# Single-residue replacements in a nanobody designed against a BrnT family toxin

Target, a bacterial BrnT family toxin: MEFEWDDNKRLKNIERHGLDFLDVWQLFDGDYIKGPAKLGEGGEERFLITGMIHGLYVTGVFTMRGTVTRVISLRRARNNERREHEEIHGS

Starting nanobody (VHH): QVQLVESGGGLVQPGGSLRLSCAASGSNFSLNSMGWYRQAPGKQRELVAHISSRGSTDYADSVKGRFTISRDNAKNTVYLQMNSLKPEDTAVYYCNEREYFRPGSGVPSIESYNSWGQGTQVTVSS

Predicted starting complex, target first:
């Protein structure tokens, strides 16, 4: 699967959250939870993925551009998102 | 393919109550968490209540103490009890799931990321 992003947003995401879009593949490599997100600019459909990057629980915001997955942001998972993931696989 | 059918909406006066239902089919319902969302005209869809696969609940501040989410795994159904309704609760209400994917599943397909039902209209008007 192919990813894309705005590189200025990637750099800002590192500065704000300590999370690099270059590591996004790790979210999809393990088990993860997909959920609906708020609409983006102009009503763009988005989705949330909660999983793990380097042993940290991370939630990403994504949209699809054709077959390419566009990375909008990565942040540390909220407590309820982390606990939801933990409940399913018992970590 | 998951199908979600919302029902139970209607027209009520301020202070009234409604109970919404959401029937889910084609999913591993007992493994998924479920949420109720609403979309008022001209606004974005927002989460109002969430229930985990094990029954833990969470609510938006605007509905705490007035709305109660519950689920019946035997019927693959999630409910929203709405009490003390206000005009600002007027919206189309939708349910949706947060879906679990096992290791090695890859990125979700385009078809799976946008699976909203038709919703159920709730109108609170004097």
């Amino acid at each position: 699967m192919e990813f894309e992003w705005d590189d200025n947003k990637r750099l800002k995401n590192i500065e704000r959250h300590g999370l690099d879009f270059l590591d996004v593949w790790q979210l999809f490599d393990g088990d993860y939870i997909k959920g609906p997100a708020k609409l983006g600019e102009g009503g763009e459909e988005r989705f949330l993925i909660t999983g793990m990057i380097h042993g940290l629980y991370v939630t990403g915001v994504f949209t699809m551009r054709g077959t390419v997955t566009r990375v909008i942001s990565l942040r540390r998972a909220r407590n309820n998102e982390r606990r939801e993931h933990e409940e399913i696989h018992g970590s | 393919q998951v199908q979600l059918v919302e029902s139970g909406g209607g027209l009520v006066q301020p202070g009234g109550s409604l109970r919404l239902s959401c029937a889910a089919s084609g999913s591993n319902f007992s493994l998924n968490s479920m949420g109720w969302y609403r979309q008022a005209p001209g606004k974005q869809r927002e989460l109002v209540a969430h229930i985990s696969s094990r029954g833990s609940t969470d609510y938006a501040d605007s509905v705490k103490g007035r709305f109660t989410i519950s689920r019946d795994n035997a019927k693959n159904t999630v409910y929203l009890q709405m009490n003390s309704l206000k005009p600002e609760d007027t919206a189309v209400y939708y349910c949706n799931e947060r879906e679990y994917f096992r290791p090695g599943s890859g990125v979700p397909s385009i078809e799976s990321y946008n699976s909203w039902g038709q919703g159920t209209q709730v109108t609170v008007s004097s």

The site spanned a target strand (Y32 to G35) and its flanking loops, a patch around F47 and M64, and a helix bearing E84, E87 and I88. In the starting model, the binder's CDR3 paired with the strand through backbone hydrogen bonds, while CDR1 and CDR2 faced the helix. Residues are numbered sequentially along each chain, without an antibody numbering scheme.

All structures and binding outcomes described here were predicted computationally, and none was measured. Each round made one replacement in the incumbent, the best design up to that point.

## 1. R54T

R54T was annotated as strongly reducing predicted affinity. In CDR2, R54 had rested against target E87, and with threonine the complex could not be modelled reliably. A long, positive side chain may suit this acidic stretch of helix better than a short, branched one.

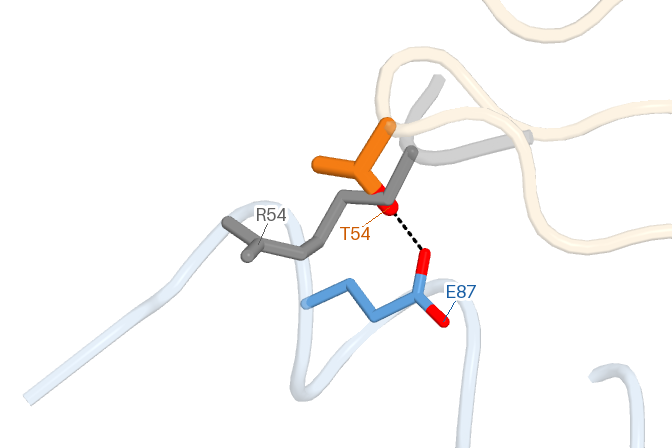
R54T beside target E87, with the old side chain in gray, the new one in orange and target residues in blue. In every panel, a dashed line is a polar contact in that particular model; the text follows the consensus of the predictions, so the two can differ.

## 2. S33G

For the S33G variant, the predicted strength of binding grew markedly. Glycine gave up the CDR1 serine's hydrogen bond to target E84, but binder S52, R54 and R98 gained contacts with target E84, I88 and N80, respectively. Although a few contacts elsewhere lapsed, removing the side chain probably let the binder settle against the helix. S33G was carried forward.

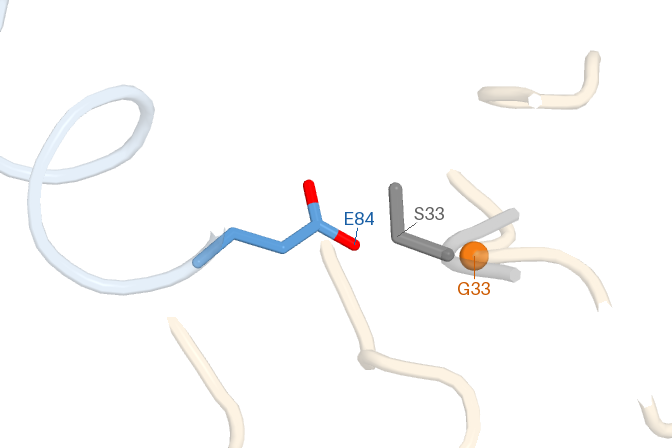
S33G beside target E84.

## 3. Y100G

With Y100G in the binder, predicted affinity fell sharply. This CDR3 tyrosine had lain against target I33, E84 and I88 and hydrogen-bonded to E84, whereas glycine only grazed the surface. The ring appeared to bridge strand and helix, which glycine cannot do.

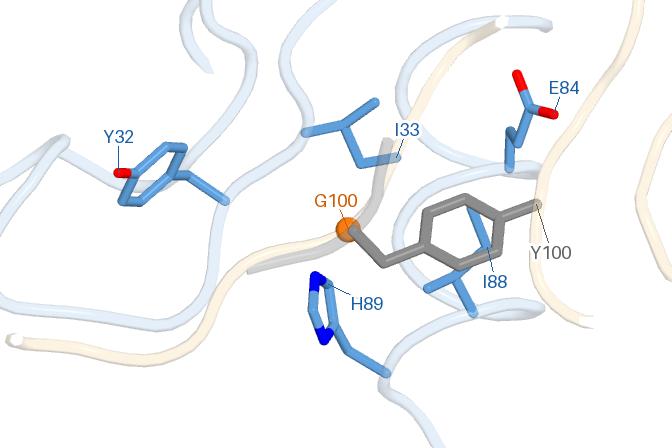
Y100G among target Y32, I33, E84, I88 and H89.

## 4. S53F

The prediction classed S53F as strongly affinity-reducing. In CDR2, phenylalanine leaned on target I88, which serine had scarcely reached. However, binder R54 lost I88, R98 lost its hydrogen bond to target N80, and E99 its salt bridge to target K34. The added bulk may have displaced more useful interactions.

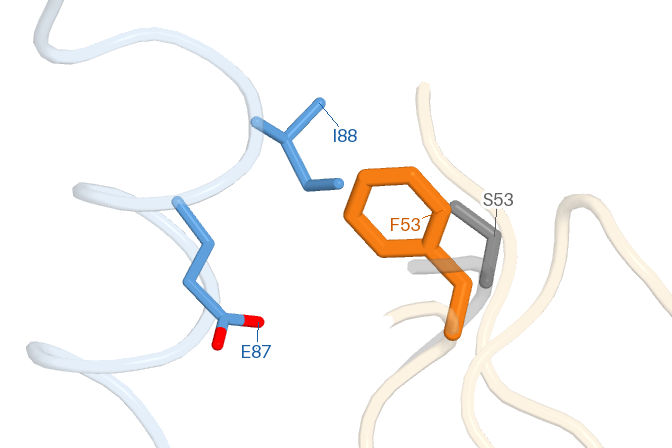
S53F near target E87 and I88.

## 5. S112T

Modelled binding grew stronger for the S112T variant. Like serine, threonine at this CDR3 position made a backbone hydrogen bond to target K34 and touched F47. Its extra methyl group might improve the fit or steady the loop, but the unchanged contacts did not explain the gain. S112T joined S33G in the incumbent.

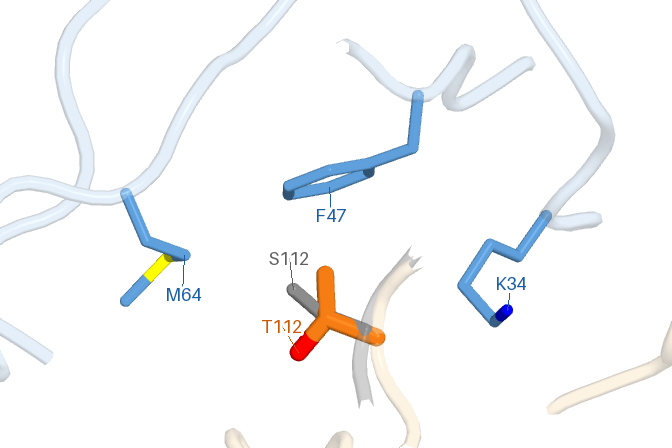
S112T with target K34, F47 and M64.

## 6. N114A

When the binder carried N114A, its computed affinity fell. The CDR3 asparagine had sat against target P36, while alanine made no lasting contact. Nearby, binder T112 lost its hold on target K34 and F47, suggesting that N114 also helped position its neighbours.

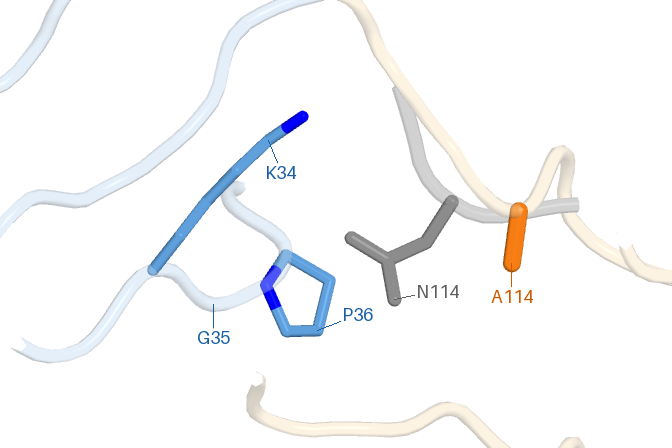
N114A near target K34, G35 and P36.

## 7. F101E

F101E was labelled strongly affinity-reducing in the prediction. This CDR3 position kept its backbone pairing and contact with target Y32 but no longer lay against K34, and binder R102 lost its salt bridge to target D31. Despite the lysine's positive charge, the surface seemed to prefer an aromatic ring, which can cover the hydrocarbon part of that side chain.

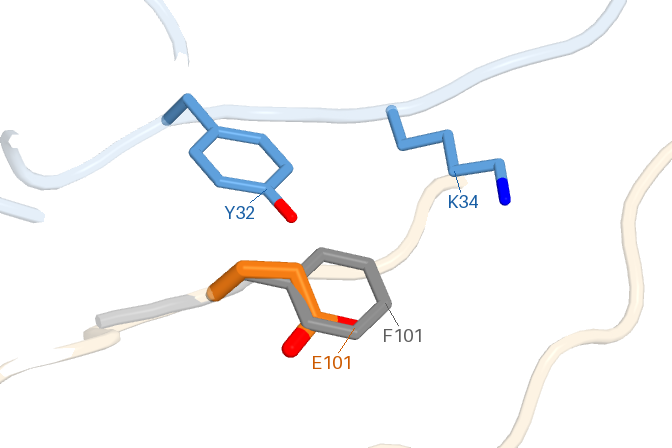
F101E beside target Y32 and K34.

## 8. S52L

For the S52L variant, the expected strength of binding shrank greatly. Leucine touched target E84, E87 and I88 but could not make the CDR2 serine's hydrogen bond to E87, and binder H50 lost its own to E84. A larger, nonpolar side chain probably disrupted the polar network around these glutamates.

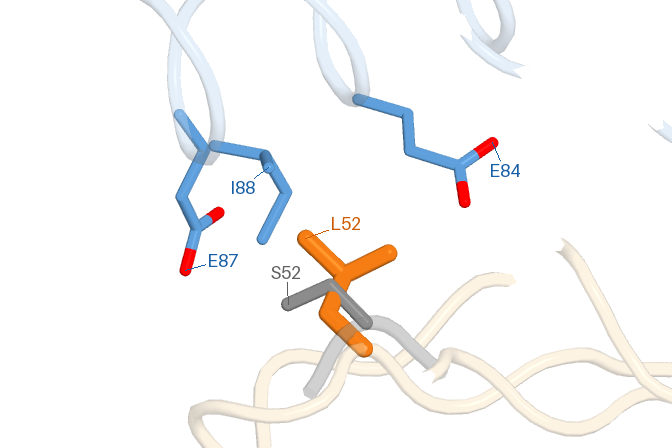
S52L with target E84, E87 and I88.

## 9. G33N

With G33N in place, predicted affinity dropped steeply. The CDR1 glycine had only brushed target E84, and the asparagine variant yielded no dependable binding geometry. Since glycine had also outperformed serine, there was probably little room here for a side chain.

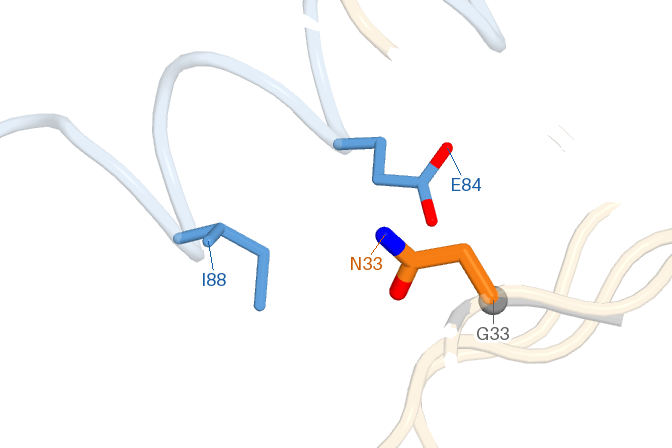
G33N, laid onto the earlier design's pose, near target E84 and I88.

## 10. Y113D

The computed annotation for Y113D was affinity-reducing. This CDR3 tyrosine had nestled among target E45, R46, F47 and M64, with hydrogen bonds to T63 and the M64 backbone. Aspartate held none of these contacts, presumably because it was too short and perhaps repelled by E45.

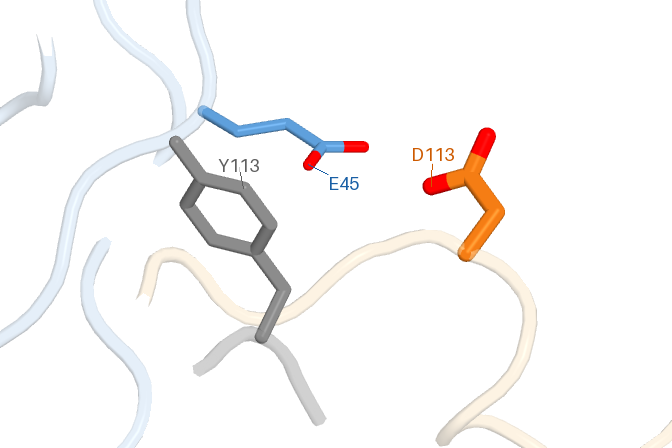
Y113D near target E45, with the old binder laid onto the new pose.

## 11. S53Y

Predicted binding weakened substantially for the S53Y variant. Like phenylalanine, tyrosine reached target I88 while binder R54 lost it. Binder H50 and S52 also ceased to lie snugly against target E84, again suggesting that a ring here crowded CDR2.

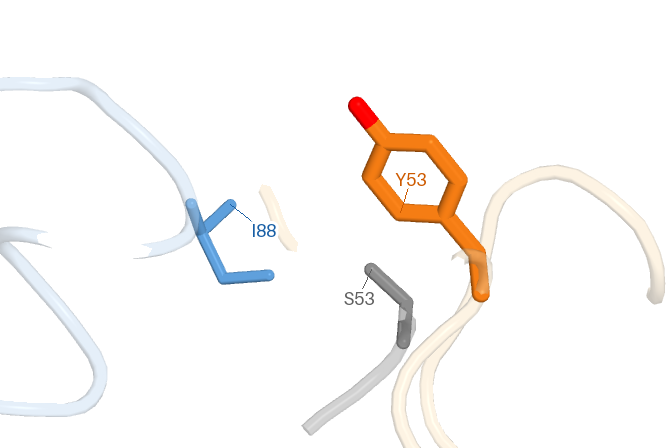
S53Y beside target I88.

## 12. S53D

Once the binder carried S53D, its modelled affinity fell heavily. Aspartate, like serine, hardly met target I88, yet binder R54 again lost that residue and H50 lost its hydrogen bond to target E84. Aromatic bulk was thus not the only liability, and negative charge may be unwelcome beside the helix's glutamates.

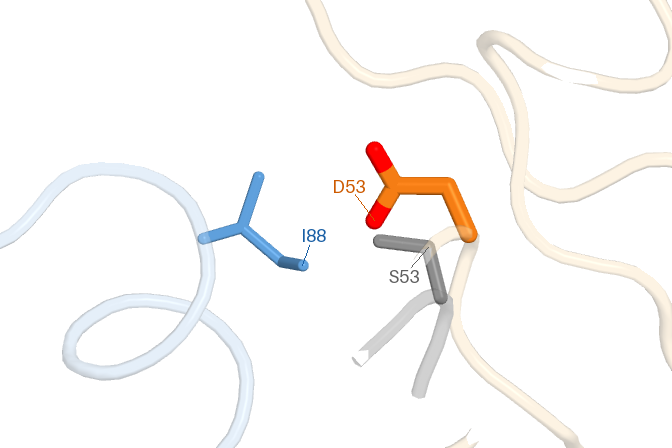
S53D beside target I88.

## 13. Y100F

Y100F was predicted to be affinity-reducing. Phenylalanine kept target I88 and touched D31, but lost the contacts with I33 and E84, including the hydrogen bond. New contacts between binder Q44 and target L39 did not compensate. The hydroxyl probably anchored the ring between strand and helix.

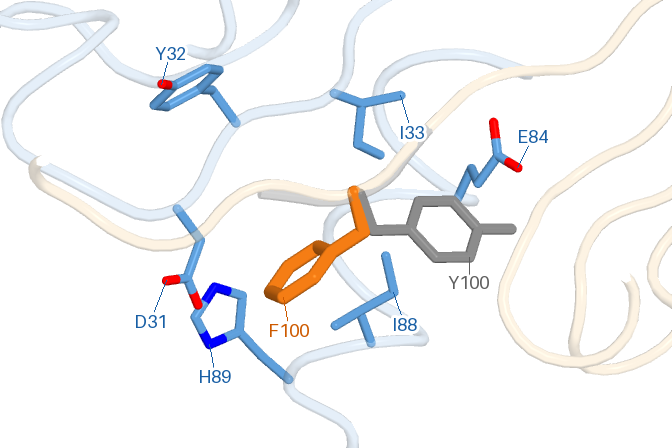
Y100F among target D31, Y32, I33, E84, I88 and H89.

## 14. N114K

For the N114K variant, computed binding strength declined. Lysine gave up target P36 and only skimmed E45, forming no salt bridge. As with alanine, the backbone hydrogen bond from binder T112 to target K34 disappeared, consistent with asparagine supporting the local loop shape.

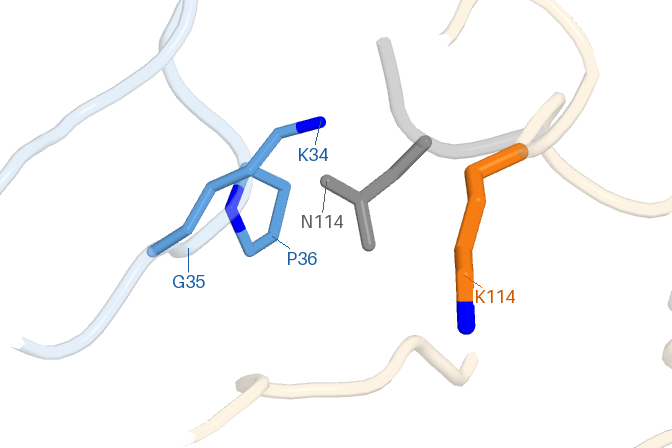
N114K near target K34, G35 and P36.

## 15. E97P

With E97P in the binder, predicted affinity held roughly steady. Both residues at this CDR3 position made only marginal contact with target K34 to P36. Binder framework residues Q44 and R45 gained target L39 while CDR2 lost some helix contacts, changes that may have offset each other. The incumbent was retained.

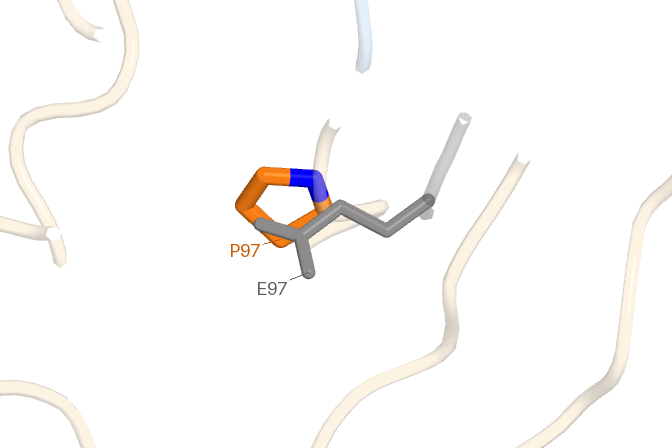
E97P, with no target residue near enough to be drawn.

## 16. Y100L

Y100L was annotated as strongly reducing modelled affinity. Of the tyrosine's partners, leucine kept only target I88. Together with the glycine and phenylalanine results, this suggested that hydrophobicity alone was insufficient and that both ring and hydroxyl contributed.

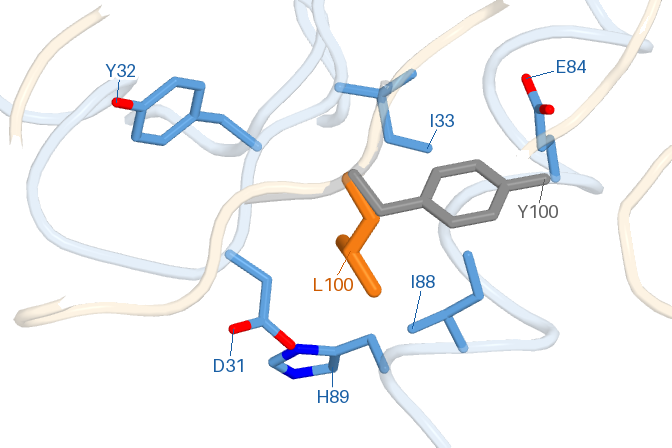
Y100L among target D31, Y32, I33, E84, I88 and H89.

## 17. R102A

For the R102A variant, predicted binding persisted at about the same strength. Alanine removed this CDR3 residue's salt bridge to target D31 and lay only at the fringe of G30 to Y32, so the charge pair appeared dispensable. The replacement was not adopted.

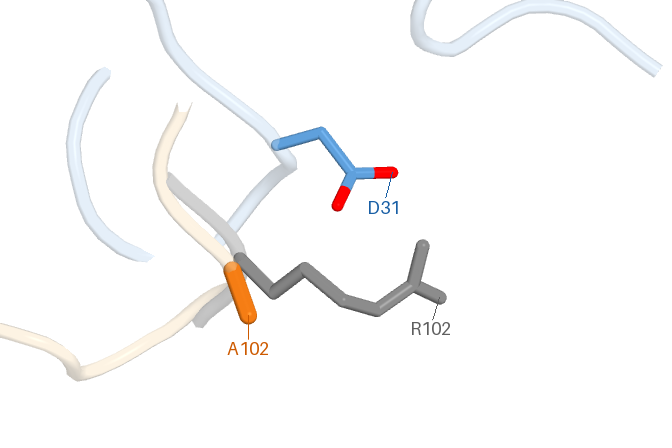
R102A beside target D31.

## 18. R102S

When the binder carried R102S, its expected affinity fell. Serine also lost the salt bridge and made little contact with target G30 and D31. Because alanine had tolerated the same loss, the contacts did not explain the decline.

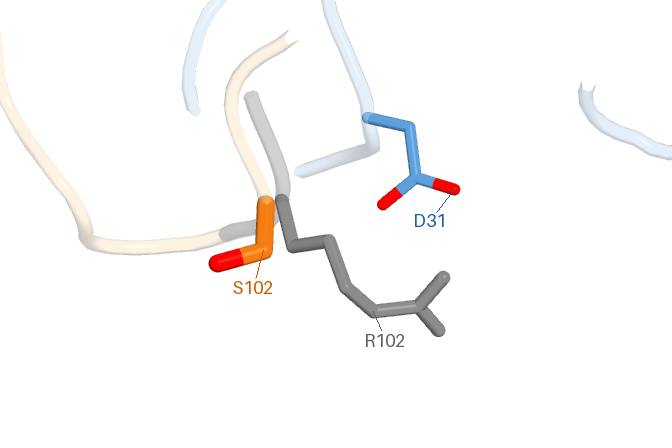
R102S beside target D31.

## The final design and what the predictions favored

The best design combined S33G and S112T and was predicted to bind far better than the starting nanobody, with a confidently modelled interface.

Final sequence: QVQLVESGGGLVQPGGSLRLSCAASGSNFSLNGMGWYRQAPGKQRELVAHISSRGSTDYADSVKGRFTISRDNAKNTVYLQMNSLKPEDTAVYYCNEREYFRPGSGVPSIETYNSWGQGTQVTVSS

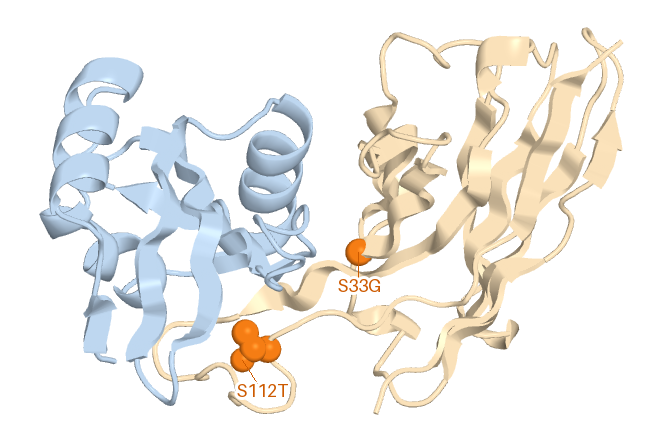
The whole final complex, with the target in pale blue, the binder in pale orange and the side chains changed from the start (S33G, S112T) as orange spheres.

Along the target strand, the predictions favored backbone pairing through binder E99 and F101, supported by three CDR3 aromatics. Y100 bridged target I33 and the helix while hydrogen-bonding to E84, F101 covered target Y32 and K34, and Y113 filled the patch around target F47 and M64. Beside these, threonine was preferred to serine at binder position 112, and asparagine to alanine or lysine at 114.

Against the target helix, the predictions favored a close, polar fit, with glycine at binder position 33, serines at 52 and 53, and arginine at 54. Proline at 97 and alanine at 102 were tolerated, although serine at 102 was not. The changes to avoid, by these predictions, were larger side chains at 33, 52 and 53, acidic residues at 53, 101 and 113, and loss of the ring or hydroxyl of Y100. A new hydrophobic contact with target I88 did not pay when the surrounding CDR2 contacts were lost with it.